The target was a DUF1499 domain-containing protein from Endozoicomonas.

Target sequence: MLDFLFTAIDDRVIDFETLKLHEKPNQYLVLPEGKFLAEPHQISPVLNVGVTELQERFSDIAQSQDKVEVLRTSDDGQQVDYVQRTPFMGYPDTITVRFYSQGEDTSTLAIYSRSHYGYSDLGANKKRITLWLDSLKTSLKALKEH

Starting minibinder sequence: GHSRAWYRREARRLEREMRALNRELVRELLGILREQRRAERRYGPTPRRRRYFDRRKRRVIDPYYDIYRVLLALYEQNVELAQ

Co-folded model of the target and the binder:
């Protein structure tokens, strides 16, 4: 019911290189070092896996989270939008990730997580992305220790 | 500090508060939806009228979100402390 009534879902195709953050404290941006206009909240890790493995592992982690659905995937398959709905009241947050190859066994990503209602998310978008990245690093550490 | 059981009880109380807040929000949004349907039957749906009702809904939703975020943050803190 409430999902039907919440119409403010971000249907923009995010371009990370030109993205500009708005003033509300309800977003979290993670960018690799490079030619990006925005000042990110966090610099992306460089990961010792190829971009295909990164994509698969990230997808598994994101879709294992409660109330996450894929909203869209870019034509080149390198950028994915997710919607996660908050517990109890179902407010939508949108998470966009783009994957970058930095070599055969090296990759990184950009992530933008944001809320669509209210003023402040009280750190919720940062907490989500911290959790997802920690889960990703744990997954990749277990692979390397094999 | 409090016992783990106290934190669990507090988390359950906060969950009940958020569910009550949700019921109130749904009631208000359904009221706006009914007003919108009446206006659209009488005057037709137009982009201008759609924008008007979208603004009204947002004006209701935004304050509920702000309250909800406080309650959720407290809930999550108590769940963590209960472990």
């Amino acid at each position: 019911m409430l999902d039907f009534l919440f119409t403010a879902i971000d249907d923009r195709v995010i371009d990370f290189e030109t993205l500009k953050l708005h003033e509300k404290p309800n977003q979290y941006l993670v960018l690799p070092e490079g030619k990006f206009l925005a000042e990110p909240h966090q610099i992306s890790p460089v990961l010792n896996v190829g971009v295909t493995e990164l994509q698969e592992r990230f997808s598994d982690i994101a879709q294992s989270q409660d109330k996450v659905e894929v909203l869209r995937t870019s034509d080149d398959g390198q950028q994915v939008d997710y919607v996660q709905r908050t517990p109890f009241m179902g407010y939508p947050d949108t998470i966009t990730v783009r994957f970058y190859s930095q070599g055969e066994d090296t990759s990184t990503l950009a992530i933008y997580s944001r809320s669509h209602y209210g003023y402040s998310d009280l750190g919720a978008n940062k907490k989500r992305i911290t959790l997802w990245l920690d889960s990703l690093k744990t997954s990749l550490k277990a692979l390397k220790e094999h | 500090g409090h016992s783990r059981a106290w934190y669990r009880r507090e988390a359950r109380r906060l969950e009940r508060e958020m569910r009550a807040l949700n019921r109130e929000l749904v009631r208000e949004l359904l009221g706006i939806l009914r007003e919108q349907r009446r206006a659209e039957r009488r005057y037709g749906p137009t982009p201008r009228r759609r924008r008007y009702f979208d603004r009204r809904k947002r004006r209701v939703i935004d304050p509920y979100y702000d309250i909800y975020r406080v309650l959720l943050a407290l809930y999550e803190q108590n769940v963590e402390l209960a472990q």

All structures and binding outcomes described here were predicted by computation, and none was measured.

## Variant 1: position 61

Mutating isoleucine 61 to tryptophan, in the binder's second helix, improved predicted binding. Isoleucine had rested against the target's Phe6, Tyr91 and Tyr117. Tryptophan kept these aromatic neighbours, reached target Leu5 and formed a hydrogen bond from its backbone to target Tyr91. The fuller fit probably outweighed the loss of a salt bridge between binder Arg69 and target Asp93. This variant became the incumbent, the design on which further mutations were made.

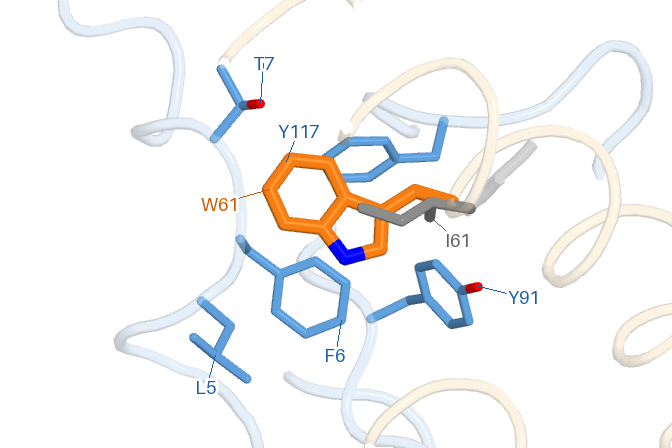
Isoleucine 61 to tryptophan, with the old side chain in gray, the new one in orange, and target residues including Leu5, Phe6, Tyr91 and Tyr117 in blue. Dashes in these pictures mark polar contacts in a single prediction; the text follows the consensus of the predictions, so the two can differ.

## Variant 2: positions 61 and 73

With tryptophan 61 to tyrosine and alanine 73 to tyrosine, predicted affinity increased again. Binder Tyr61 retained the aromatic contacts and the backbone bond, and hydrogen-bonded to the backbone of target Leu5. Further along the second helix, Tyr73 lay against target Leu122, which alanine had scarcely reached. Either mutation could have supplied the gain, and both were carried forward.

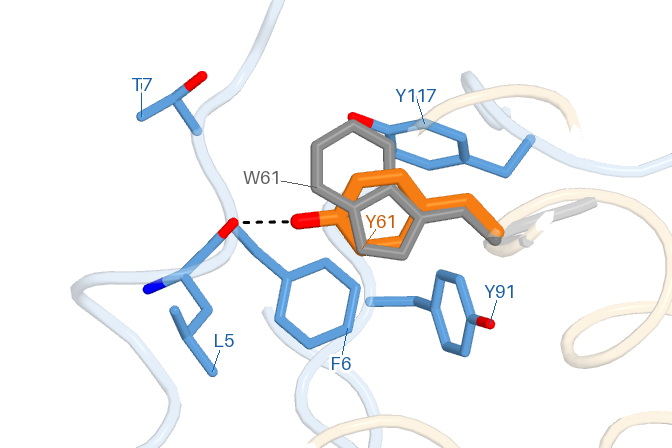
Tryptophan 61 to tyrosine, beside target Leu5, Phe6, Tyr91 and Tyr117.

## Variant 3: position 69

Changing arginine 69 to tyrosine, in the second helix, sharply reduced predicted binding. Arginine had run alongside target Asp121 and Leu122. Tyrosine hydrogen-bonded to target Asp93 and exchanged Leu122 for Ala124, while binder Leu72 lost contact with target Pro87 and Phe88. The rigid ring may have fitted poorly where a flexible chain had sat, disturbing the packing nearby. The incumbent was kept.

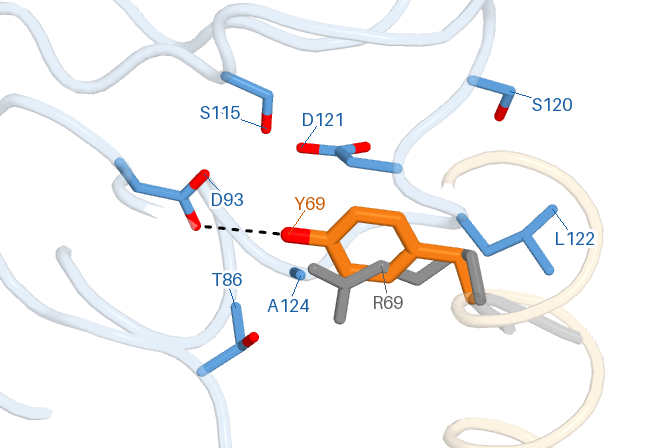
Arginine 69 to tyrosine, among target Asp93, Asp121, Leu122 and Ala124.

## Variant 4: position 58

Arginine 58 to lysine, also in the second helix, left predicted binding unchanged. Lysine stayed against target Tyr117, but gave up the hydrogen bond to the backbone of target His116 and sat near the like charge of target Lys24. Binder Asp54 gained a contact with target Thr7. These differences appeared to be minor or to cancel, and the mutation was not adopted.

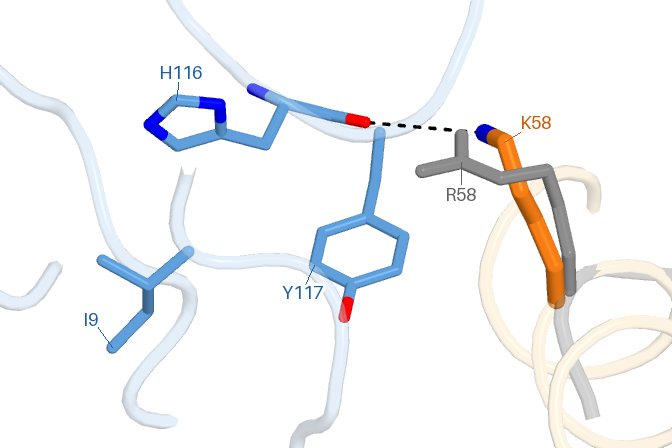
Arginine 58 to lysine, next to target His116 and Tyr117.

## Variant 5: positions 61 and 70

The variant combining tyrosine 61 to leucine with valine 70 to proline scored above the incumbent and replaced it. Binder Leu61 lost the hydrogen bond to target Leu5 but still fitted against target Phe6, Tyr91 and Tyr117, with its backbone bond intact. Binder Pro70 met target Leu122, which valine had only grazed, while binder Tyr65 lost its hydrogen bond to target Ser115. Proline usually strains a helix, but here its nonpolar contact may have helped. Its effect could not be separated from that of leucine.

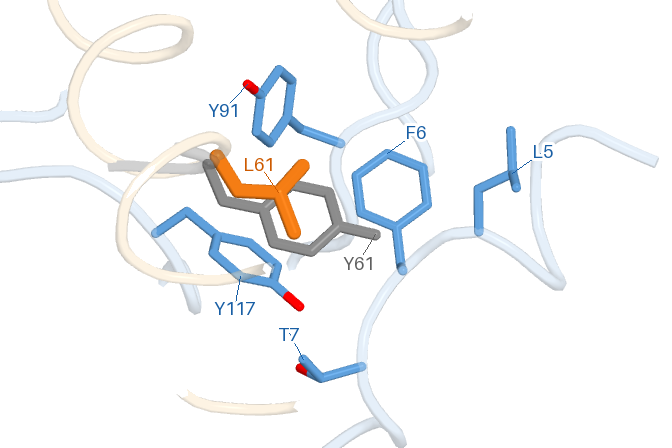
Tyrosine 61 to leucine, with target Leu5, Phe6, Tyr91 and Tyr117.

## Variant 6: positions 26 and 58

Predicted affinity held steady after valine 26 to tyrosine and arginine 58 to asparagine. In the binder's first helix, position 26 moved its contact from target Leu5 to Leu2. Binder Asn58 replaced the bond to target His116 with hydrogen bonds to target Thr7 and Tyr117. One set of contacts seemed to stand in for another, and neither mutation was retained.

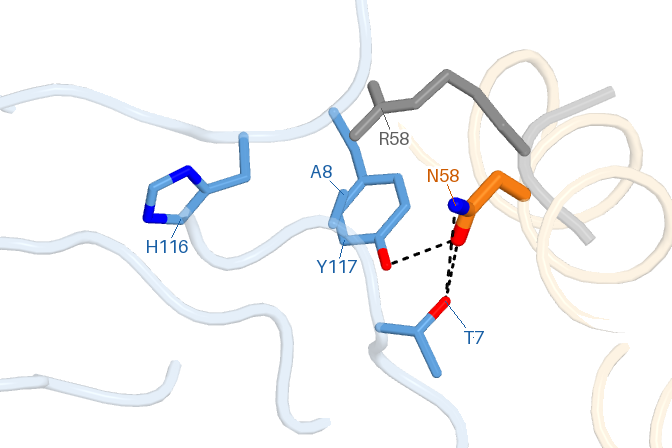
Arginine 58 to asparagine, near target Thr7, His116 and Tyr117.

## Variant 7: positions 21 and 75

Leucine 21 to methionine together with tyrosine 75 to leucine, one in each helix, gave a poorer predicted binder. Position 21 still touched target Met89 and position 75 still touched target Phe88, although binder Leu30 parted from target Leu5. An aromatic ring may suit Phe88 better than leucine does, but the contacts did not clearly explain the decline. The incumbent stood.

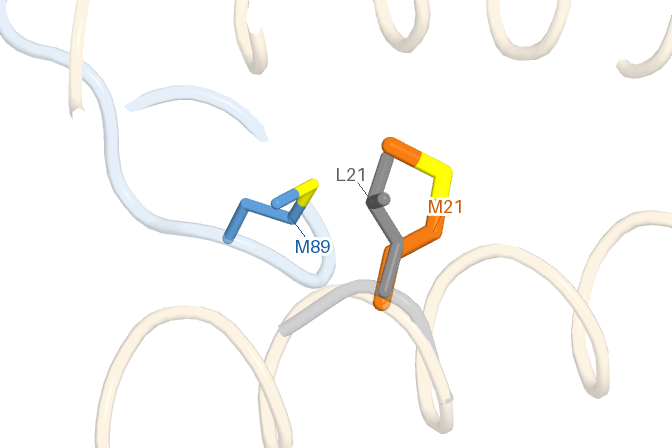
Leucine 21 to methionine, beside target Met89.

## Variant 8: position 30

The first-helix mutation leucine 30 to lysine scored level with the incumbent and was set aside. Both side chains contacted target Leu5. Lysine has a long hydrocarbon stem below its charged tip, which plausibly supplied the nonpolar surface that leucine had offered.

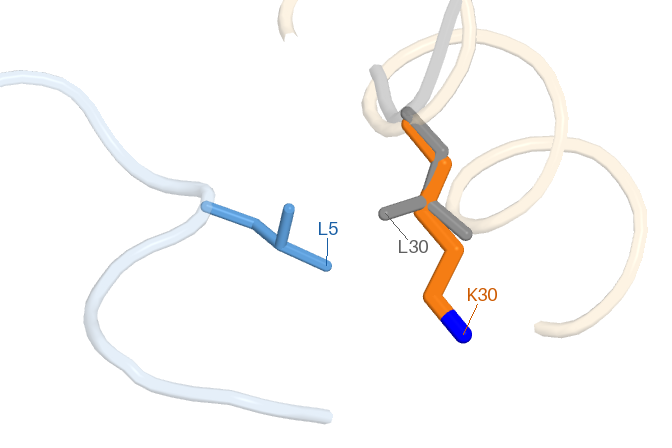
Leucine 30 to lysine, next to target Leu5.

## Variant 9: positions 18 and 76

Methionine 18 to valine with glutamate 76 to glutamine made no appreciable difference to predicted binding. In the first helix, Val18 kept contact with target Phe88 and added Met89. Binder position 76 stayed peripheral, brushing target Lys127 before and Pro87 afterwards, so its charge probably mattered little. Binder Tyr73 lost contact with target Leu122. Neither mutation was carried forward.

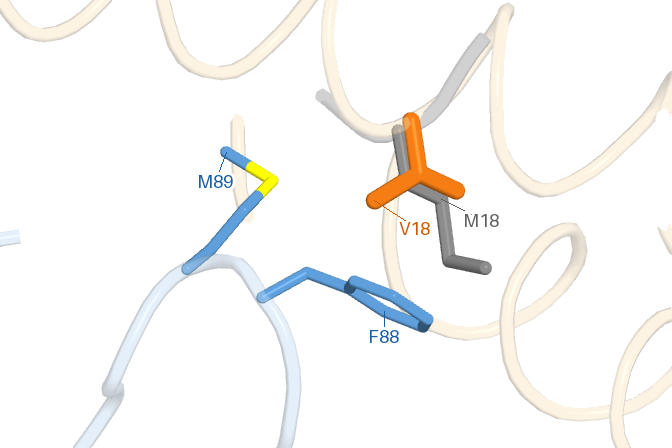
Methionine 18 to valine, with target Phe88 and Met89.

## Variant 10: positions 25 and 68

After leucine 25 to glutamine and tyrosine 68 to glutamate, predicted binding was unchanged. In the second helix, Tyr68 had nestled against target Thr86, Met89 and Tyr91 and hydrogen-bonded to Thr86 and the Pro87 backbone, whereas glutamate made only glancing contacts. In the first helix, Gln25 stayed against target Met89 and turned a nonpolar contact with Tyr91 into a hydrogen bond. That bond and shifts elsewhere may have compensated, though the contacts did not fully account for the result. The incumbent remained.

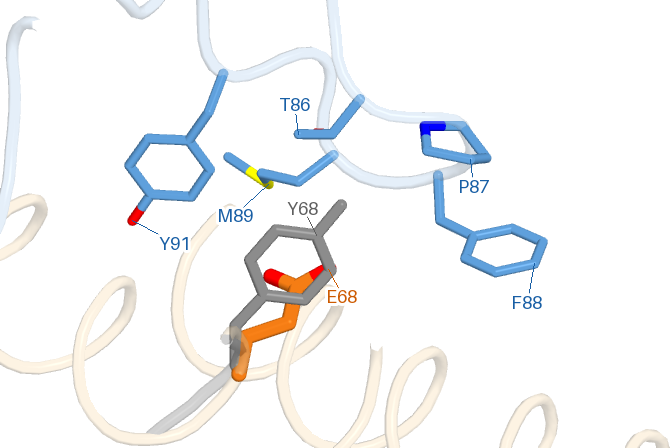
Tyrosine 68 to glutamate, among target Thr86, Pro87, Phe88, Met89 and Tyr91.

## Variant 11: positions 18 and 72

Pairing methionine 18 to valine with leucine 72 to methionine produced an equivalent predicted binder, which was not kept. Binder Val18 again reached target Met89 as well as Phe88. In the second helix, Met72 covered target Pro87 and Phe88 as leucine had, consistent with a conservative exchange of aliphatic side chains. Binder Tyr68 lost its contact with target Tyr91.

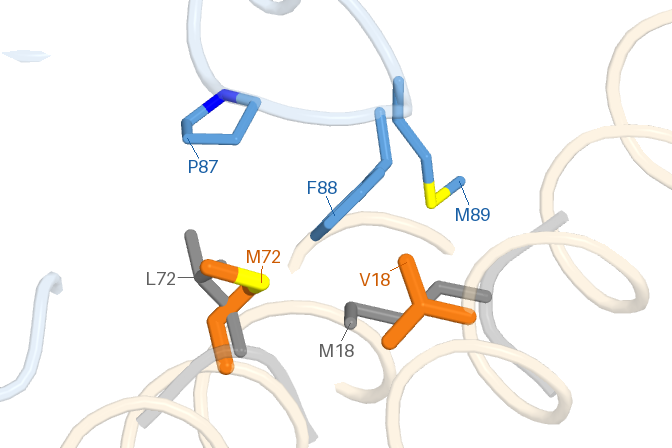
Leucine 72 to methionine and methionine 18 to valine, around target Pro87, Phe88 and Met89.

## Variant 12: position 73

Tyrosine 73 to tryptophan neither increased nor decreased predicted affinity to any clear degree. Each ring leaned on target Leu122, and the larger one found no additional partner. Tyrosine apparently already covered the available surface, and it stayed in the incumbent.

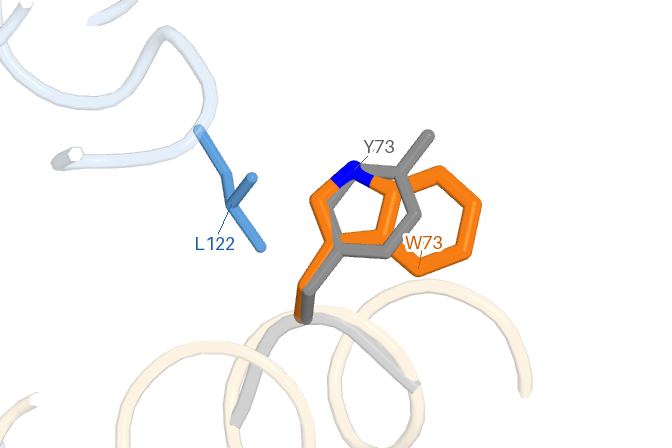
Tyrosine 73 to tryptophan, beside target Leu122.

## Variant 13: positions 22 and 72

The combination of asparagine 22 to threonine and leucine 72 to phenylalanine scored far below the incumbent. In the first helix, Thr22 largely withdrew from target Met89. Binder Phe72 still met target Pro87 and Phe88, but binder Tyr68 picked up Phe88 and lost its hydrogen bond to target Thr86. Crowding by the new ring or poorer coverage of Met89 could have been responsible. Neither mutation was tested alone, and both were dropped.

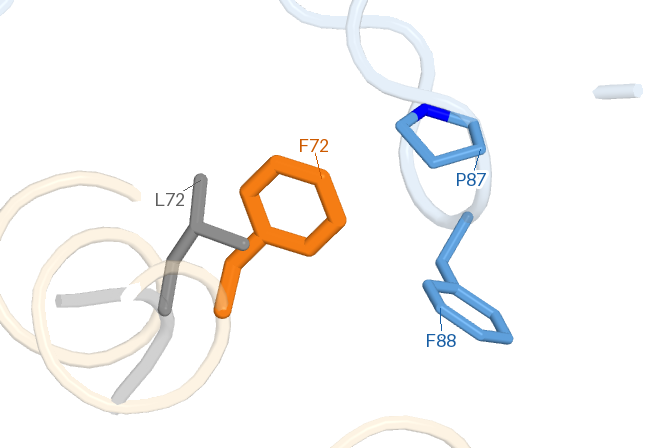
Leucine 72 to phenylalanine, next to target Pro87 and Phe88.

## Variant 14: positions 25 and 64

Predicted binding stayed about the same with leucine 25 to isoleucine and tyrosine 64 to valine. Binder Ile25 kept target Met89 but lost Tyr91, and position 64, in the second helix, hardly reached either residue before or after. Binder Leu29 and Leu30 switched from target Leu5 to Phe6, suggesting that this nonpolar patch allowed more than one arrangement. The incumbent was retained.

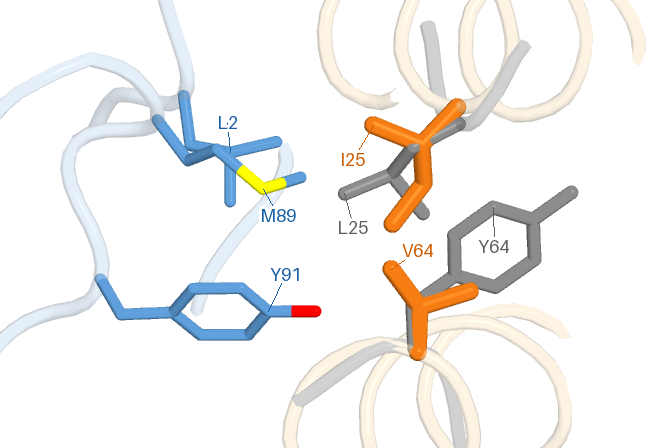
Leucine 25 to isoleucine and tyrosine 64 to valine, near target Leu2, Met89 and Tyr91.

## Variant 15: positions 62 and 68

With aspartate 62 to leucine and tyrosine 68 to phenylalanine, both in the second helix, predicted affinity decreased. Phenylalanine preserved the ring's contacts but lacked the hydroxyl that had bonded to target Thr86 and Pro87. Binder Leu62 touched target Tyr117 and could not replace aspartate's hydrogen bond to the target's Gly118 backbone. Binder Arg58 also disengaged from target His116 and Tyr117. Lost polar contacts at either site were a likely cause, and the variant was discarded.

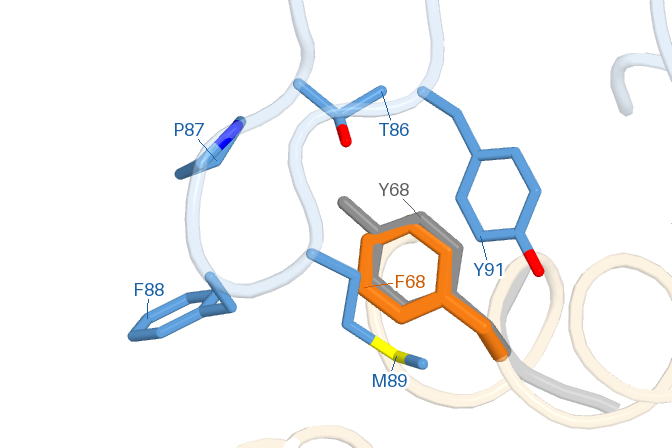
Tyrosine 68 to phenylalanine, with target Thr86, Pro87, Met89 and Tyr91.

## Variant 16: positions 72 and 75

Leucine 72 to methionine with tyrosine 75 to phenylalanine scored on a par with the incumbent and did not replace it. Binder Met72 maintained the contacts with target Pro87 and Phe88, and binder Tyr68 again lost target Tyr91. Binder Phe75 remained against target Phe88, suggesting that the hydroxyl at this position was dispensable.

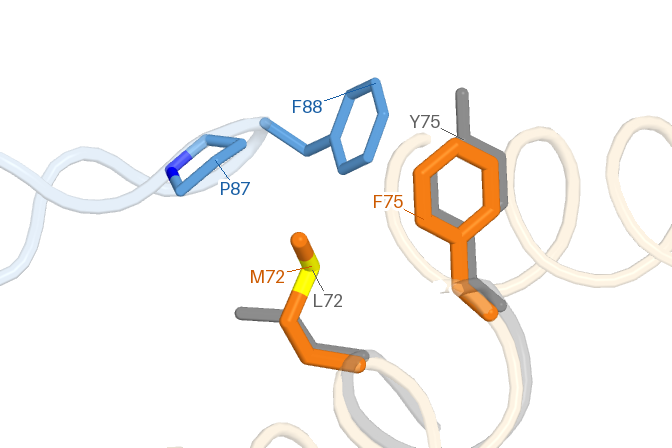
Leucine 72 to methionine and tyrosine 75 to phenylalanine, beside target Pro87 and Phe88.

## Variant 17: position 68

On its own, tyrosine 68 to leucine reduced predicted binding. Leucine kept only the contact with target Met89, losing Tyr91 and the hydrogen bonds to Thr86 and Pro87. Since the phenylalanine variant had also declined and the glutamate variant had not, this site may prefer a polar group, although each of those carried a second mutation. The incumbent kept its tyrosine.

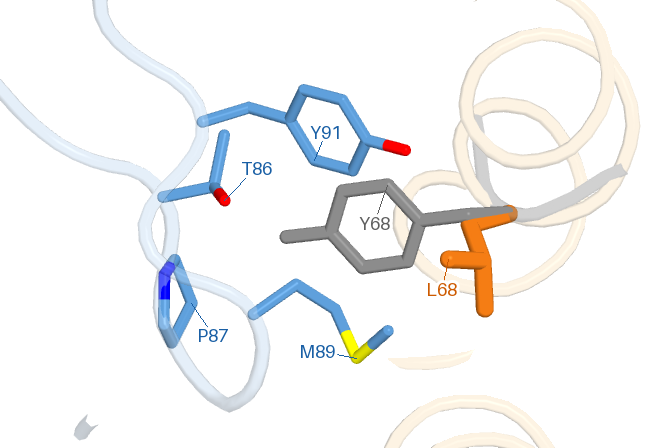
Tyrosine 68 to leucine, among target Thr86, Pro87, Met89 and Tyr91.

## Variant 18: positions 58 and 69

Arginine 58 to glutamine and arginine 69 to methionine together left predicted affinity unchanged. Binder Gln58 reproduced arginine's bond to the target's His116 backbone and its contact with Tyr117. Binder Met69 kept target Asp121 but not Leu122, and binder Tyr65 regained its bond to target Ser115. Neither positive charge seemed essential, and flexible methionine was tolerated where tyrosine had not been. The mutations were not adopted.

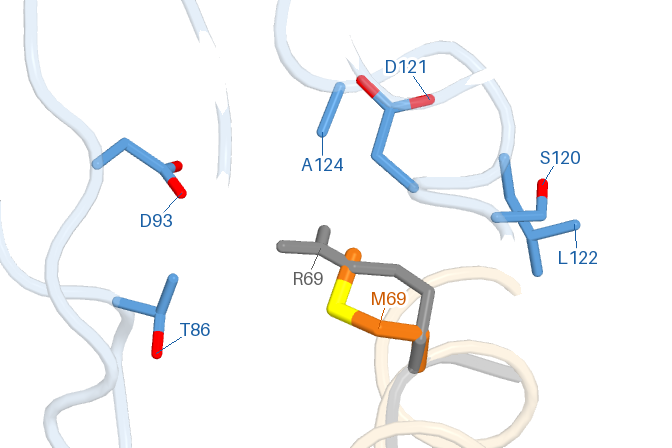
Arginine 69 to methionine, near target Asp93, Asp121 and Leu122.

## The final design and what the target favors

Variant 5 was the best overall and a far better predicted binder than the starting design, with a confidently modelled interface. It differed from the start by isoleucine 61 to leucine, valine 70 to proline and alanine 73 to tyrosine.

Final sequence: GHSRAWYRREARRLEREMRALNRELVRELLGILREQRRAERRYGPTPRRRRYFDRRKRRVLDPYYDIYRPLLYLYEQNVELAQ

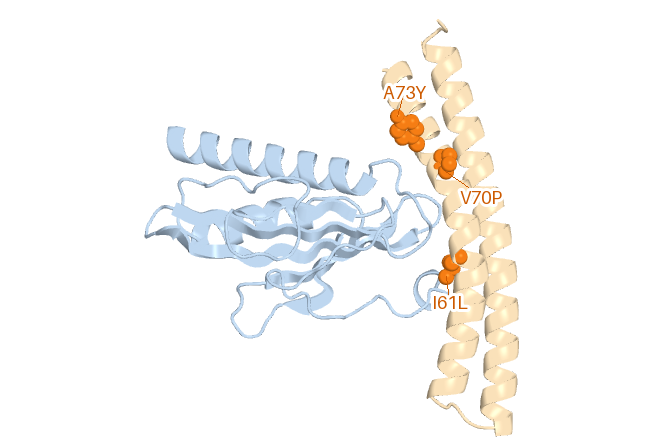
The whole final complex, with the target in pale blue, the binder in pale orange and the side chains that differ from the start as orange spheres.

The predictions favored a hydrophobic or aromatic side chain at binder position 61, set against target Phe6, Tyr91 and Tyr117. Tryptophan, tyrosine and leucine all appeared in improved variants, each with a backbone hydrogen bond to Tyr91 that isoleucine lacked. Covering target Leu122 with binder Pro70 and Tyr73 also accompanied gains, though neither was introduced alone.

Around target Thr86 to Tyr91, the predictions favored tyrosine at binder position 68, leucine or methionine at 72, an aromatic ring at 75 and retention of Asn22, with the last three inferred from paired mutations. Binder Asp62, Tyr65 and Asp66 held the target loop from Tyr117 to Tyr119, although only Asp62 was varied. Position 69 appeared to need a long, flexible side chain more than a charge. Binder positions 18, 25, 26, 30, 58, 64 and 76 tolerated the substitutions tried.

The clearest things to avoid were tyrosine at 69, which greatly reduced predicted binding, and leucine at 68. The predictions also strongly disfavored binder Thr22 with Phe72 and, less severely, Met21 with Leu75 and Leu62 with Phe68.